# Shaping an antibody interface against selenocysteine synthase

The target sequence, from Enterococcus hirae selenocysteine synthase: MLSDKIENCLNRAQILAEKLKKIEQLEVSIEKDYSTVGGGTYPESLLPTYAVTVKSKQCHAEELQRRLRKGIVPVISRVKNERNYLDMRTIFEEELHQVFVSLEKIFCEEIT

The starting binder, an antibody Fv: VH: QVQLVQSGAEVKKPGASVKVSCKASGQTLYVYFTHWVRQAPGQGLEWMGRIRMDDGEIKYAPRLQDRVTMTRDTSTSTVYMELSSLRSEDTAVYYCARYVKLRFQPNIAEDYWGQGTTVTVSS VL: DVVMTQSPLSLPVTLGQPASISCKSSQSLLNSKGNNLLNWFQQRPGQSPRRLIYKASKRMSGVPDRFSGSGSGTDFTLKISRVEAEDVGVYYCMQSYSSVYTFGQGTRLEIK

Predicted starting complex, target first:
């Protein structure tokens, strides 16, 4: 049960990590992690997941989180150990391209 | 480091078409436009249009929109510009370019230009 | 289309002396964010063009500080405080305010 869903999370994590490695400003990794259910005021169980994690030398994790939330297509991340964790349990395959676009736009802009 | 490498010189007769390629090497920017600019001998620069590698979004200069076609191949990081119904006044050097500013780095703004492709249209 | 008019079209200059190039647009290039979307390019003999200035006054990376841009709305100026031999070439202004970009006619800078 959990291995079946977690393997799908790993597959999506591998695809997204390959996309995000194209962004020169990002240090990218894949880590096992846990999702929490129920938000901050009513903690519940921990669910195993994989996360794609990113770190930038130029943009600290809290600022990156803010910019990801405020984009046209919001991207939710957790901040831990100066890295942004993209929980693959909540990011589906059809969304991976847009996550890449959202991150690339944070680090680059076209000169107009 | 990004380099834009263009296809070689072309000699064409009036009424023919030409297709110029522009290949990005090194780290490519997927979501930004590649622009095409041409320069006739002894003349100034003329913007022809732009295409985005990601989704293929295009804008053409109105003077050329009936004769120019821009395409891309995401697997090879290559954009193409095709100009049809060639006339002698289309004799020019054709450049591709990509314009980028890096956010969060102090004042890093970069232009990438191809080496130019000479197209000669002679009757 | 936005028409860009440069003057002079030919500019002979003595080494070490200042040079100044004017660019006028047929309409204001000032956008709603307070930016003037006017660019300056240099083309040395036998080379591809390169951008020197964007947003009327901001230098591109690696452009010497003897190059400066100024102006607002419809009237813009590129100045070279002390002309050097490597500055020989043709200088173009370009507006990026419209979705259809247009260049000035060019100013040929030569050493006397």
């Amino acid at each position: 049960m959990l291995s079946d869903k977690i393997e799908n999370c790993l597959n999506r994590a591998q695809i997204l990590a390959e996309k995000l490695k194209k962004i020169e400003q990002l240090e990218v990794s894949i880590e096992k992690d846990y999702s929490t259910v129920g938000g901050g005021t009513y903690p519940e169980s921990l669910l195993p997941t994989y996360a794609v994690t990113v770190k930038s030398k130029q943009c600290h994790a809290e600022e990156l989180q803010r910019r990801l939330r405020k984009g046209i297509v919001p991207v939710i991340s957790r901040v831990k150990n100066e890295r942004n964790y993209l929980d693959m349990r909540t990011i589906f395959e059809e969304e991976l391209h847009q996550v890449f676009v959202s991150l690339e736009k944070i680090f680059c802009e076209e000169i107009t | 480091q990004v380099q834009l490498v263009q296809s070689g010189a072309e000699v064409k007769k009036p009424g023919a078409s030409v297709k110029v390629s522009c290949k990005a090497s090194g780290q490519t920017l997927y979501v930004y436009f590649t622009h095409w600019v041409r320069q006739a001998p002894g003349q100034g620069l003329e913007w022809m249009g732009r295409i985005r590698m990601d989704d293929g979004e295009i804008k053409y200069a109105p003077r050329l929109q009936d004769r120019v076609t821009m395409t891309r191949d995401t697997s090879t990081s290559t954009v193409y510009m095709e100009l049809s119904s060639l006339r002698s006044e289309d004799t020019a050097v054709y450049y591709c370019a990509r314009y980028v500013k890096l956010r969060f780095q102090p004042n890093i703004a970069e232009d990438y230009w191809g080496q130019g492709t000479t197209v000669t249209v002679s009757s | 289309d936005v028409v860009m008019t440069q003057s002079p079209l030919s500019l002979p200059v003595t080494l070490g002396q200042p040079a100044s190039i004017s660019c006028k647009s047929s309409q204001s290039l000032l956008n709603s964010k307070g930016n003037n979307l006017l660019n300056w390019f240099q083309q040395r003999p036998g080379q591809s063009p390169r951008r020197l200035i964007y947003k009327a006054s901001k230098r591109m990376s690696g452009v010497p500080d003897r190059f400066s841009g100024s102006g607002s709305g419809t009237d813009f100026t590129l100045k070279i405080s002390r002309v050097e031999a490597e500055d020989v070439g043709v200088y173009y202004c370009m507006q990026s305010y419209s979705s259809v970009y247009t260049f000035g006619q060019g100013t040929r800078l030569e050493i006397k």

The site lies mainly at the end of the target sequence, where a helix carrying His97 through Phe107 leads into a short strand, Cys108 to Glu110, and a tail of Ile111 and Thr112. Lys22 to Gln25, Gln58, Cys59 and Arg67 complete the surface.

Binder residues are marked HC (heavy chain) or LC (light chain), and unmarked residues belong to the target. Numbering runs sequentially along each chain and follows no antibody scheme. All structures and binding outcomes here are computed, not measured.

## 1. HC position 54

Changing HC aspartate 54 to isoleucine, in CDR-H2, leaves predicted binding about the same. The aspartate hydrogen-bonds to His97, whereas isoleucine rests against His97 and Val101. Elsewhere, HC Val31 loses Val101 and some contacts with Cys108 disappear, so gains and losses may cancel. The start remains the working design.

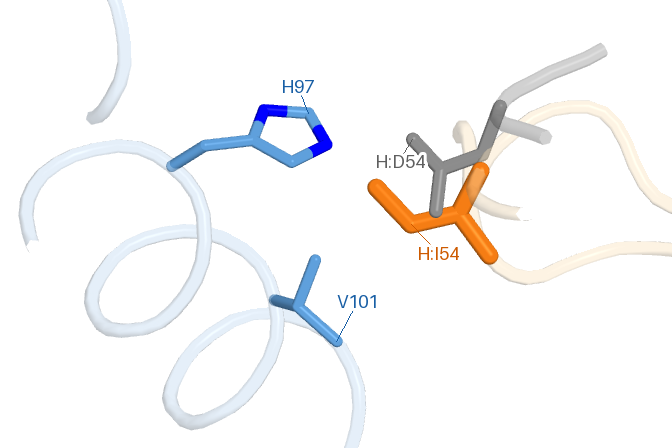
HC aspartate 54 to isoleucine beside His97 and Val101, with the old side chain gray, the new one orange and target residues blue. In every panel, a dashed line is a polar contact in that particular model; some don't hold up in repeat predictions, and the text doesn't count them.

## 2. HC positions 29 and 54

This design combines HC leucine 29 to phenylalanine, in CDR-H1, with HC aspartate 54 to isoleucine, and it is a better predicted binder. The leucine only grazes Glu104 and Cys108. Phenylalanine settles against Cys108 while its backbone hydrogen-bonds to Glu104, and HC Ile54 again covers His97 and Val101.

Since the isoleucine alone makes little difference, the gain probably comes from the ring filling space beside Cys108, though the two may cooperate. Both changes enter the working design.

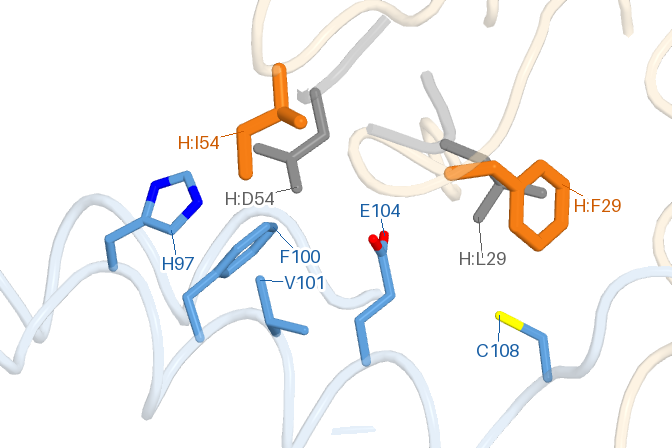
HC leucine 29 to phenylalanine and HC aspartate 54 to isoleucine, with His97, Phe100, Val101, Glu104 and Cys108.

## 3. HC positions 101 and 103

In CDR-H3, HC lysine 101 to tyrosine and HC arginine 103 to glutamine together give a far poorer predicted binder. Both original side chains form salt bridges with Glu109, and the arginine also hydrogen-bonds to the backbone of Lys105 and Ile106. The variant cannot be placed reliably on the target, so its contacts are unknown. Losing positive charge around Glu109 is a plausible cause, but neither change is tested alone, and neither is kept.

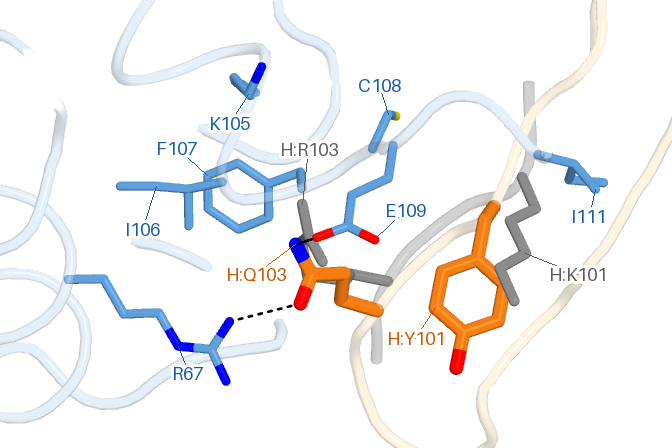
HC lysine 101 to tyrosine and HC arginine 103 to glutamine, with Arg67, Lys105 through Glu109, and Ile111.

## 4. HC position 30

Changing HC tyrosine 30 to phenylalanine makes a poorer predicted binder. Either CDR-H1 residue lies against Phe100 and bonds to Glu104 through its backbone, but only tyrosine has a hydroxyl to hydrogen-bond with Lys22. That missing link likely explains the drop, and tyrosine stays.

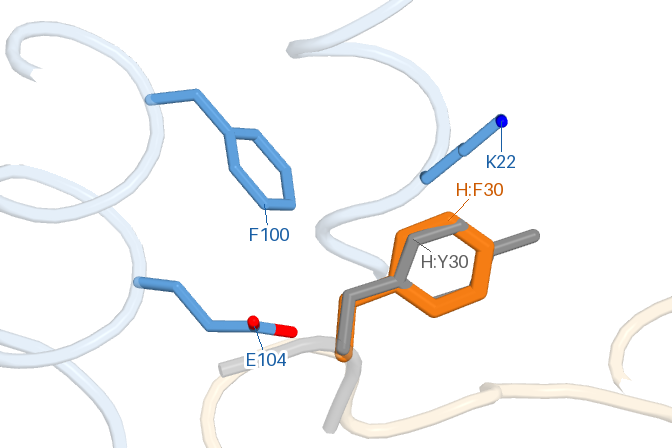
HC tyrosine 30 to phenylalanine, with Lys22, Phe100 and Glu104.

## 5. HC position 32

With HC tyrosine 32 changed to leucine, the design is a better predicted binder. Leucine gives up a hydrogen bond to the Cys108 backbone but still lies along Cys108, Glu109 and Glu110. Meanwhile, HC His35 and the backbone of HC Phe33 gain hydrogen bonds to Glu110. The smaller side chain may let CDR-H1 fit the strand more closely. Leucine joins the working design.

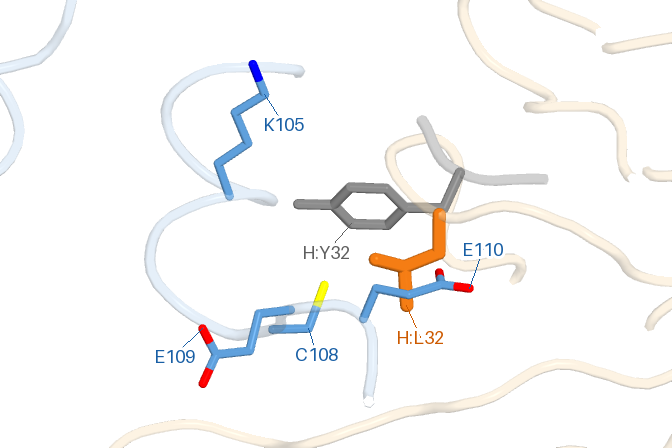
HC tyrosine 32 to leucine, with Lys105, Cys108, Glu109 and Glu110.

## 6. HC positions 29 and 33

Pairing HC phenylalanine 29 to isoleucine with HC phenylalanine 33 to asparagine yields a comparable predicted binder. Isoleucine keeps the contact with Cys108 and also meets Glu104, while asparagine adds a side-chain hydrogen bond to Glu110. However, HC Leu32 and HC Arg103 lose contacts with Cys108, which may offset those additions. The working design is unchanged.

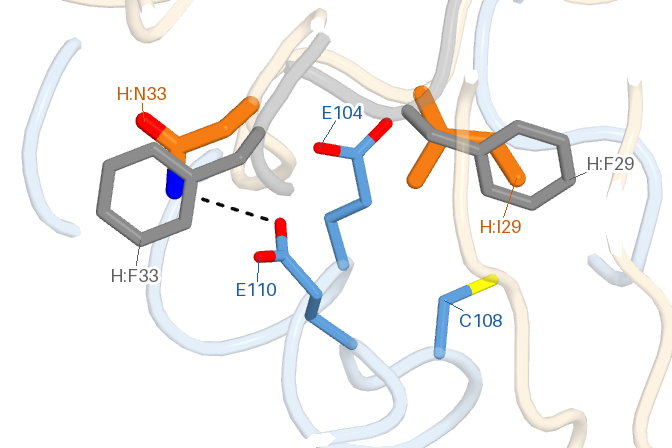
HC phenylalanine 29 to isoleucine and HC phenylalanine 33 to asparagine, with Glu104, Cys108 and Glu110.

## 7. HC positions 32 and 99

HC leucine 32 to alanine, together with HC tyrosine 99 to glutamate, produces a much poorer predicted binder. Alanine has no lasting hold on the strand that leucine covers. In CDR-H3, glutamate hydrogen-bonds to Ile111 and Thr112, but the tyrosine's backbone-to-backbone pairing with Ile111 is gone. So are the hydrogen bonds from HC Phe33 and HC His35 to Glu110.

Lost packing could be responsible, as could extra negative charge near an acidic strand. This design cannot separate the two, and both changes are dropped.

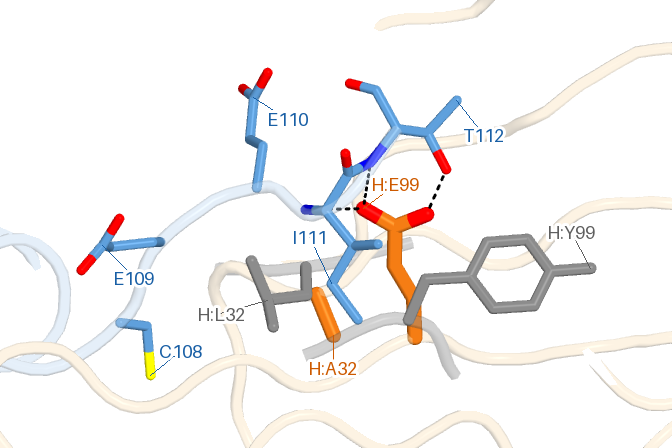
HC leucine 32 to alanine and HC tyrosine 99 to glutamate, with Cys108 through Thr112.

## 8. HC position 111

Changing HC aspartate 111 to tryptophan results in a far poorer predicted binder. The aspartate only brushes the target's Ile111, and the variant has no dependable modelled placement, so contacts do not explain the loss. A bulky ring at the base of CDR-H3 might distort the loop. Aspartate is retained.

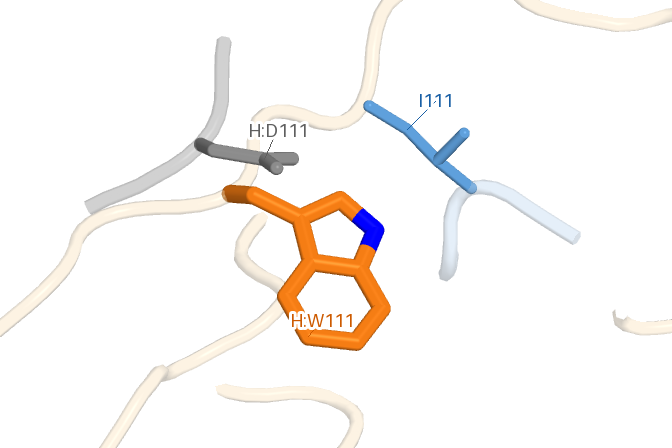
HC aspartate 111 to tryptophan near the target's Ile111, with the variant overlaid on the working design's pose.

## 9. HC position 33

HC phenylalanine 33 to proline gives a better predicted binder. Both residues sit against Glu110, but proline, which has no backbone NH, loses the hydrogen bond to it. The contacts alone do not account for the gain. Proline restricts backbone motion and may hold CDR-H1 in a shape suited to the strand. It is carried into the working design.

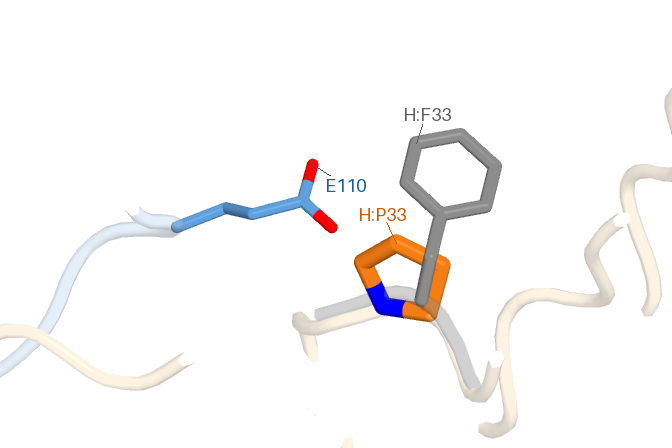
HC phenylalanine 33 to proline, beside Glu110.

## 10. HC position 31

The change of HC valine 31 to tryptophan makes a much poorer predicted binder. Valine nestles among Val101, Glu104 and Lys105, with a backbone hydrogen bond to Glu104. Tryptophan keeps only the Lys105 contact, and neighboring residues lose their hold on Lys22 and Glu24 while gaining contacts along the helix. The ring seems too large for this spot and probably displaces the loop. Valine stays.

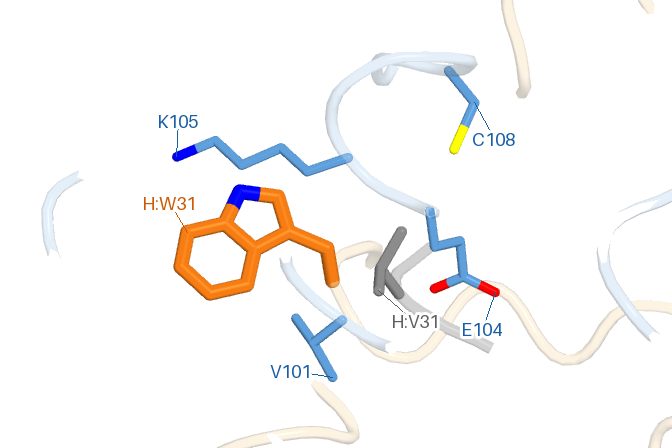
HC valine 31 to tryptophan, with Val101, Glu104, Lys105 and Cys108.

## 11. HC position 29

When HC phenylalanine 29 changes to methionine, the design is a far poorer predicted binder. Both side chains touch Cys108, so the local contacts reveal little. Elsewhere, HC Gln27 loses its backbone hydrogen bond to Glu24, and HC Arg103 loses a bond to the Cys108 backbone and its packing against Glu109. Flexible methionine may support the surrounding loops less well than a ring or a branched side chain. The working design keeps phenylalanine.

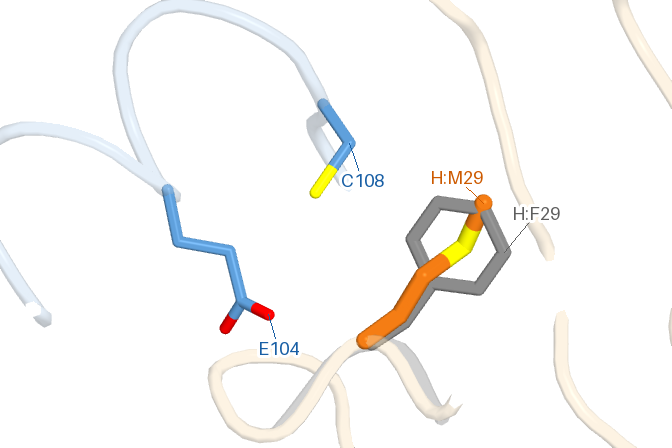
HC phenylalanine 29 to methionine, with Glu104 and Cys108.

## 12. HC positions 26 and 102

Combining HC glycine 26 to serine with HC leucine 102 to alanine gives a much poorer predicted binder. The glycine skims Glu24, while serine makes no consistent contact. The leucine lightly touches Gln25, Phe107 and Cys108, of which alanine grazes only Phe107. HC Gln27 also loses hydrogen bonds to Glu24 and Gln25, and HC Tyr30 leaves Lys22.

Glycine's backbone freedom or leucine's bulk may help position the loops, but their effects are not separated here. Neither change is adopted.

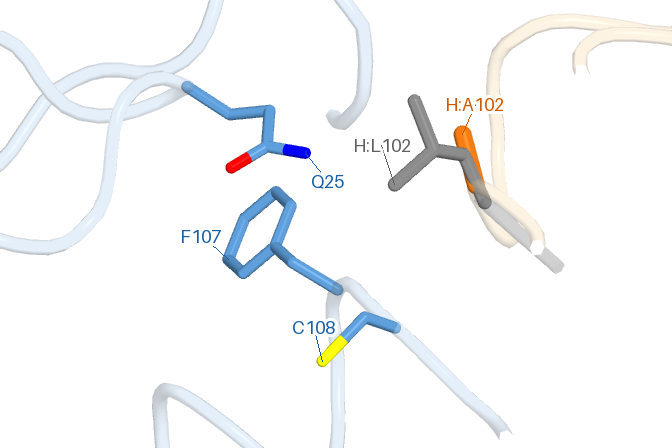
HC leucine 102 to alanine, with Gln25, Phe107 and Cys108.

## 13. LC position 37

In CDR-L1, LC leucine 37 to tyrosine leaves predicted binding essentially level. Tyrosine rests on Thr112, which leucine hardly reaches, while HC Arg103 loses its packing against Glu109. Extra contact with the target's last residue appears to bring little net benefit, and the working design stands.

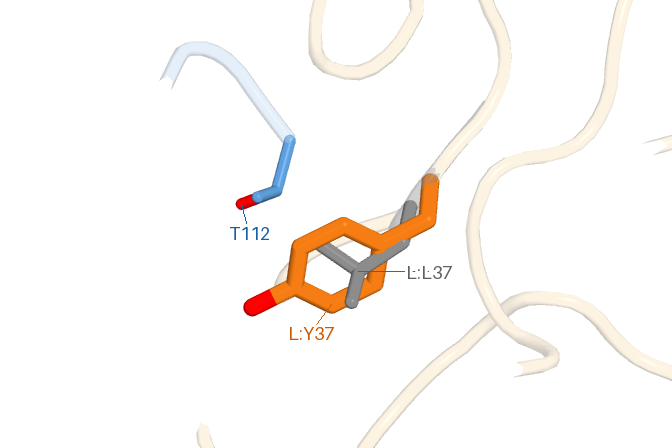
LC leucine 37 to tyrosine, beside Thr112.

## 14. HC position 30

HC tyrosine 30 to phenylalanine, now alongside HC Leu32 and HC Pro33, again makes a poorer predicted binder. Phenylalanine keeps the Phe100 and Glu104 contacts but trades Lys22 for His97, while HC Ile54 loses His97 and Phe100. As in design 4, contact with Lys22 disappears, suggesting that the hydroxyl helps seat the ring there. Tyrosine is kept.

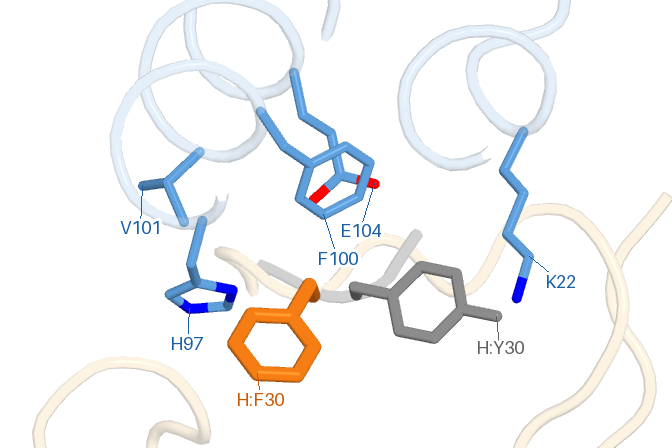
HC tyrosine 30 to phenylalanine, with Lys22, His97, Phe100, Val101 and Glu104.

## 15. HC position 104 and LC position 39

HC phenylalanine 104 to leucine, paired with LC asparagine 39 to glutamine, gives a similar predicted binder. The CDR-H3 phenylalanine spans Gln58, Cys59, Arg67, Ile106 and Phe107, whereas leucine reaches only Cys59 and Phe107. The longer glutamine hydrogen-bonds to the backbone of Thr112, which asparagine scarcely meets. Either that bond compensates or the ring's wider reach matters little. Neither change is carried forward.

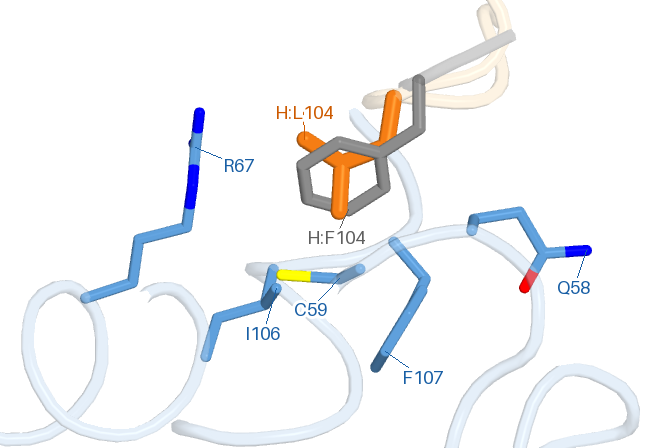
HC phenylalanine 104 to leucine, with Gln58, Cys59, Arg67, Ile106 and Phe107.

## What the predictions favor

The best overall is design 9: VH: QVQLVQSGAEVKKPGASVKVSCKASGQTFYVLPTHWVRQAPGQGLEWMGRIRMIDGEIKYAPRLQDRVTMTRDTSTSTVYMELSSLRSEDTAVYYCARYVKLRFQPNIAEDYWGQGTTVTVSS VL: DVVMTQSPLSLPVTLGQPASISCKSSQSLLNSKGNNLLNWFQQRPGQSPRRLIYKASKRMSGVPDRFSGSGSGTDFTLKISRVEAEDVGVYYCMQSYSSVYTFGQGTRLEIK

It differs from the start by HC Phe29, HC Leu32, HC Pro33 and HC Ile54. It is a far better predicted binder, with a confidently modelled interface.

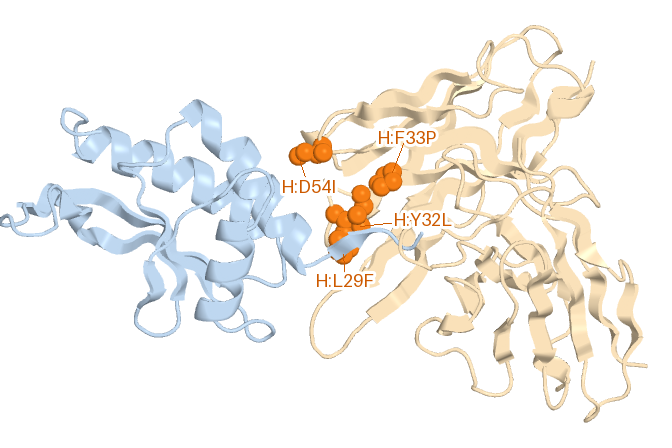
The final complex, with the target pale blue, the binder pale orange and side chains that differ from the start as orange spheres.

Along the target's helix and strand, the predictions favor a closely fitted CDR-H1: phenylalanine at HC 29 against Cys108, tyrosine at HC 30 reaching Lys22 and Phe100, compact valine at HC 31, medium-sized nonpolar leucine at HC 32 and proline at HC 33. HC His35 adds a hydrogen bond to Glu110.

In CDR-H3, they favor backbone pairing with Phe107, Glu109 and Ile111, with positive side chains at HC 101 and HC 103 around Glu109, although those two are tested only together. HC 54, HC 104 and the LC positions tested near Thr112 appear more tolerant.

The predictions argue against removing that pair of charges, placing tryptophan at HC 31 or HC 111, using methionine at HC 29, or dropping the hydroxyl of HC Tyr30. They also disfavor HC Ala32 with HC Glu99, and HC Ser26 with HC Ala102. Keeping the loops fitted to this site appears to matter more than adding any single contact.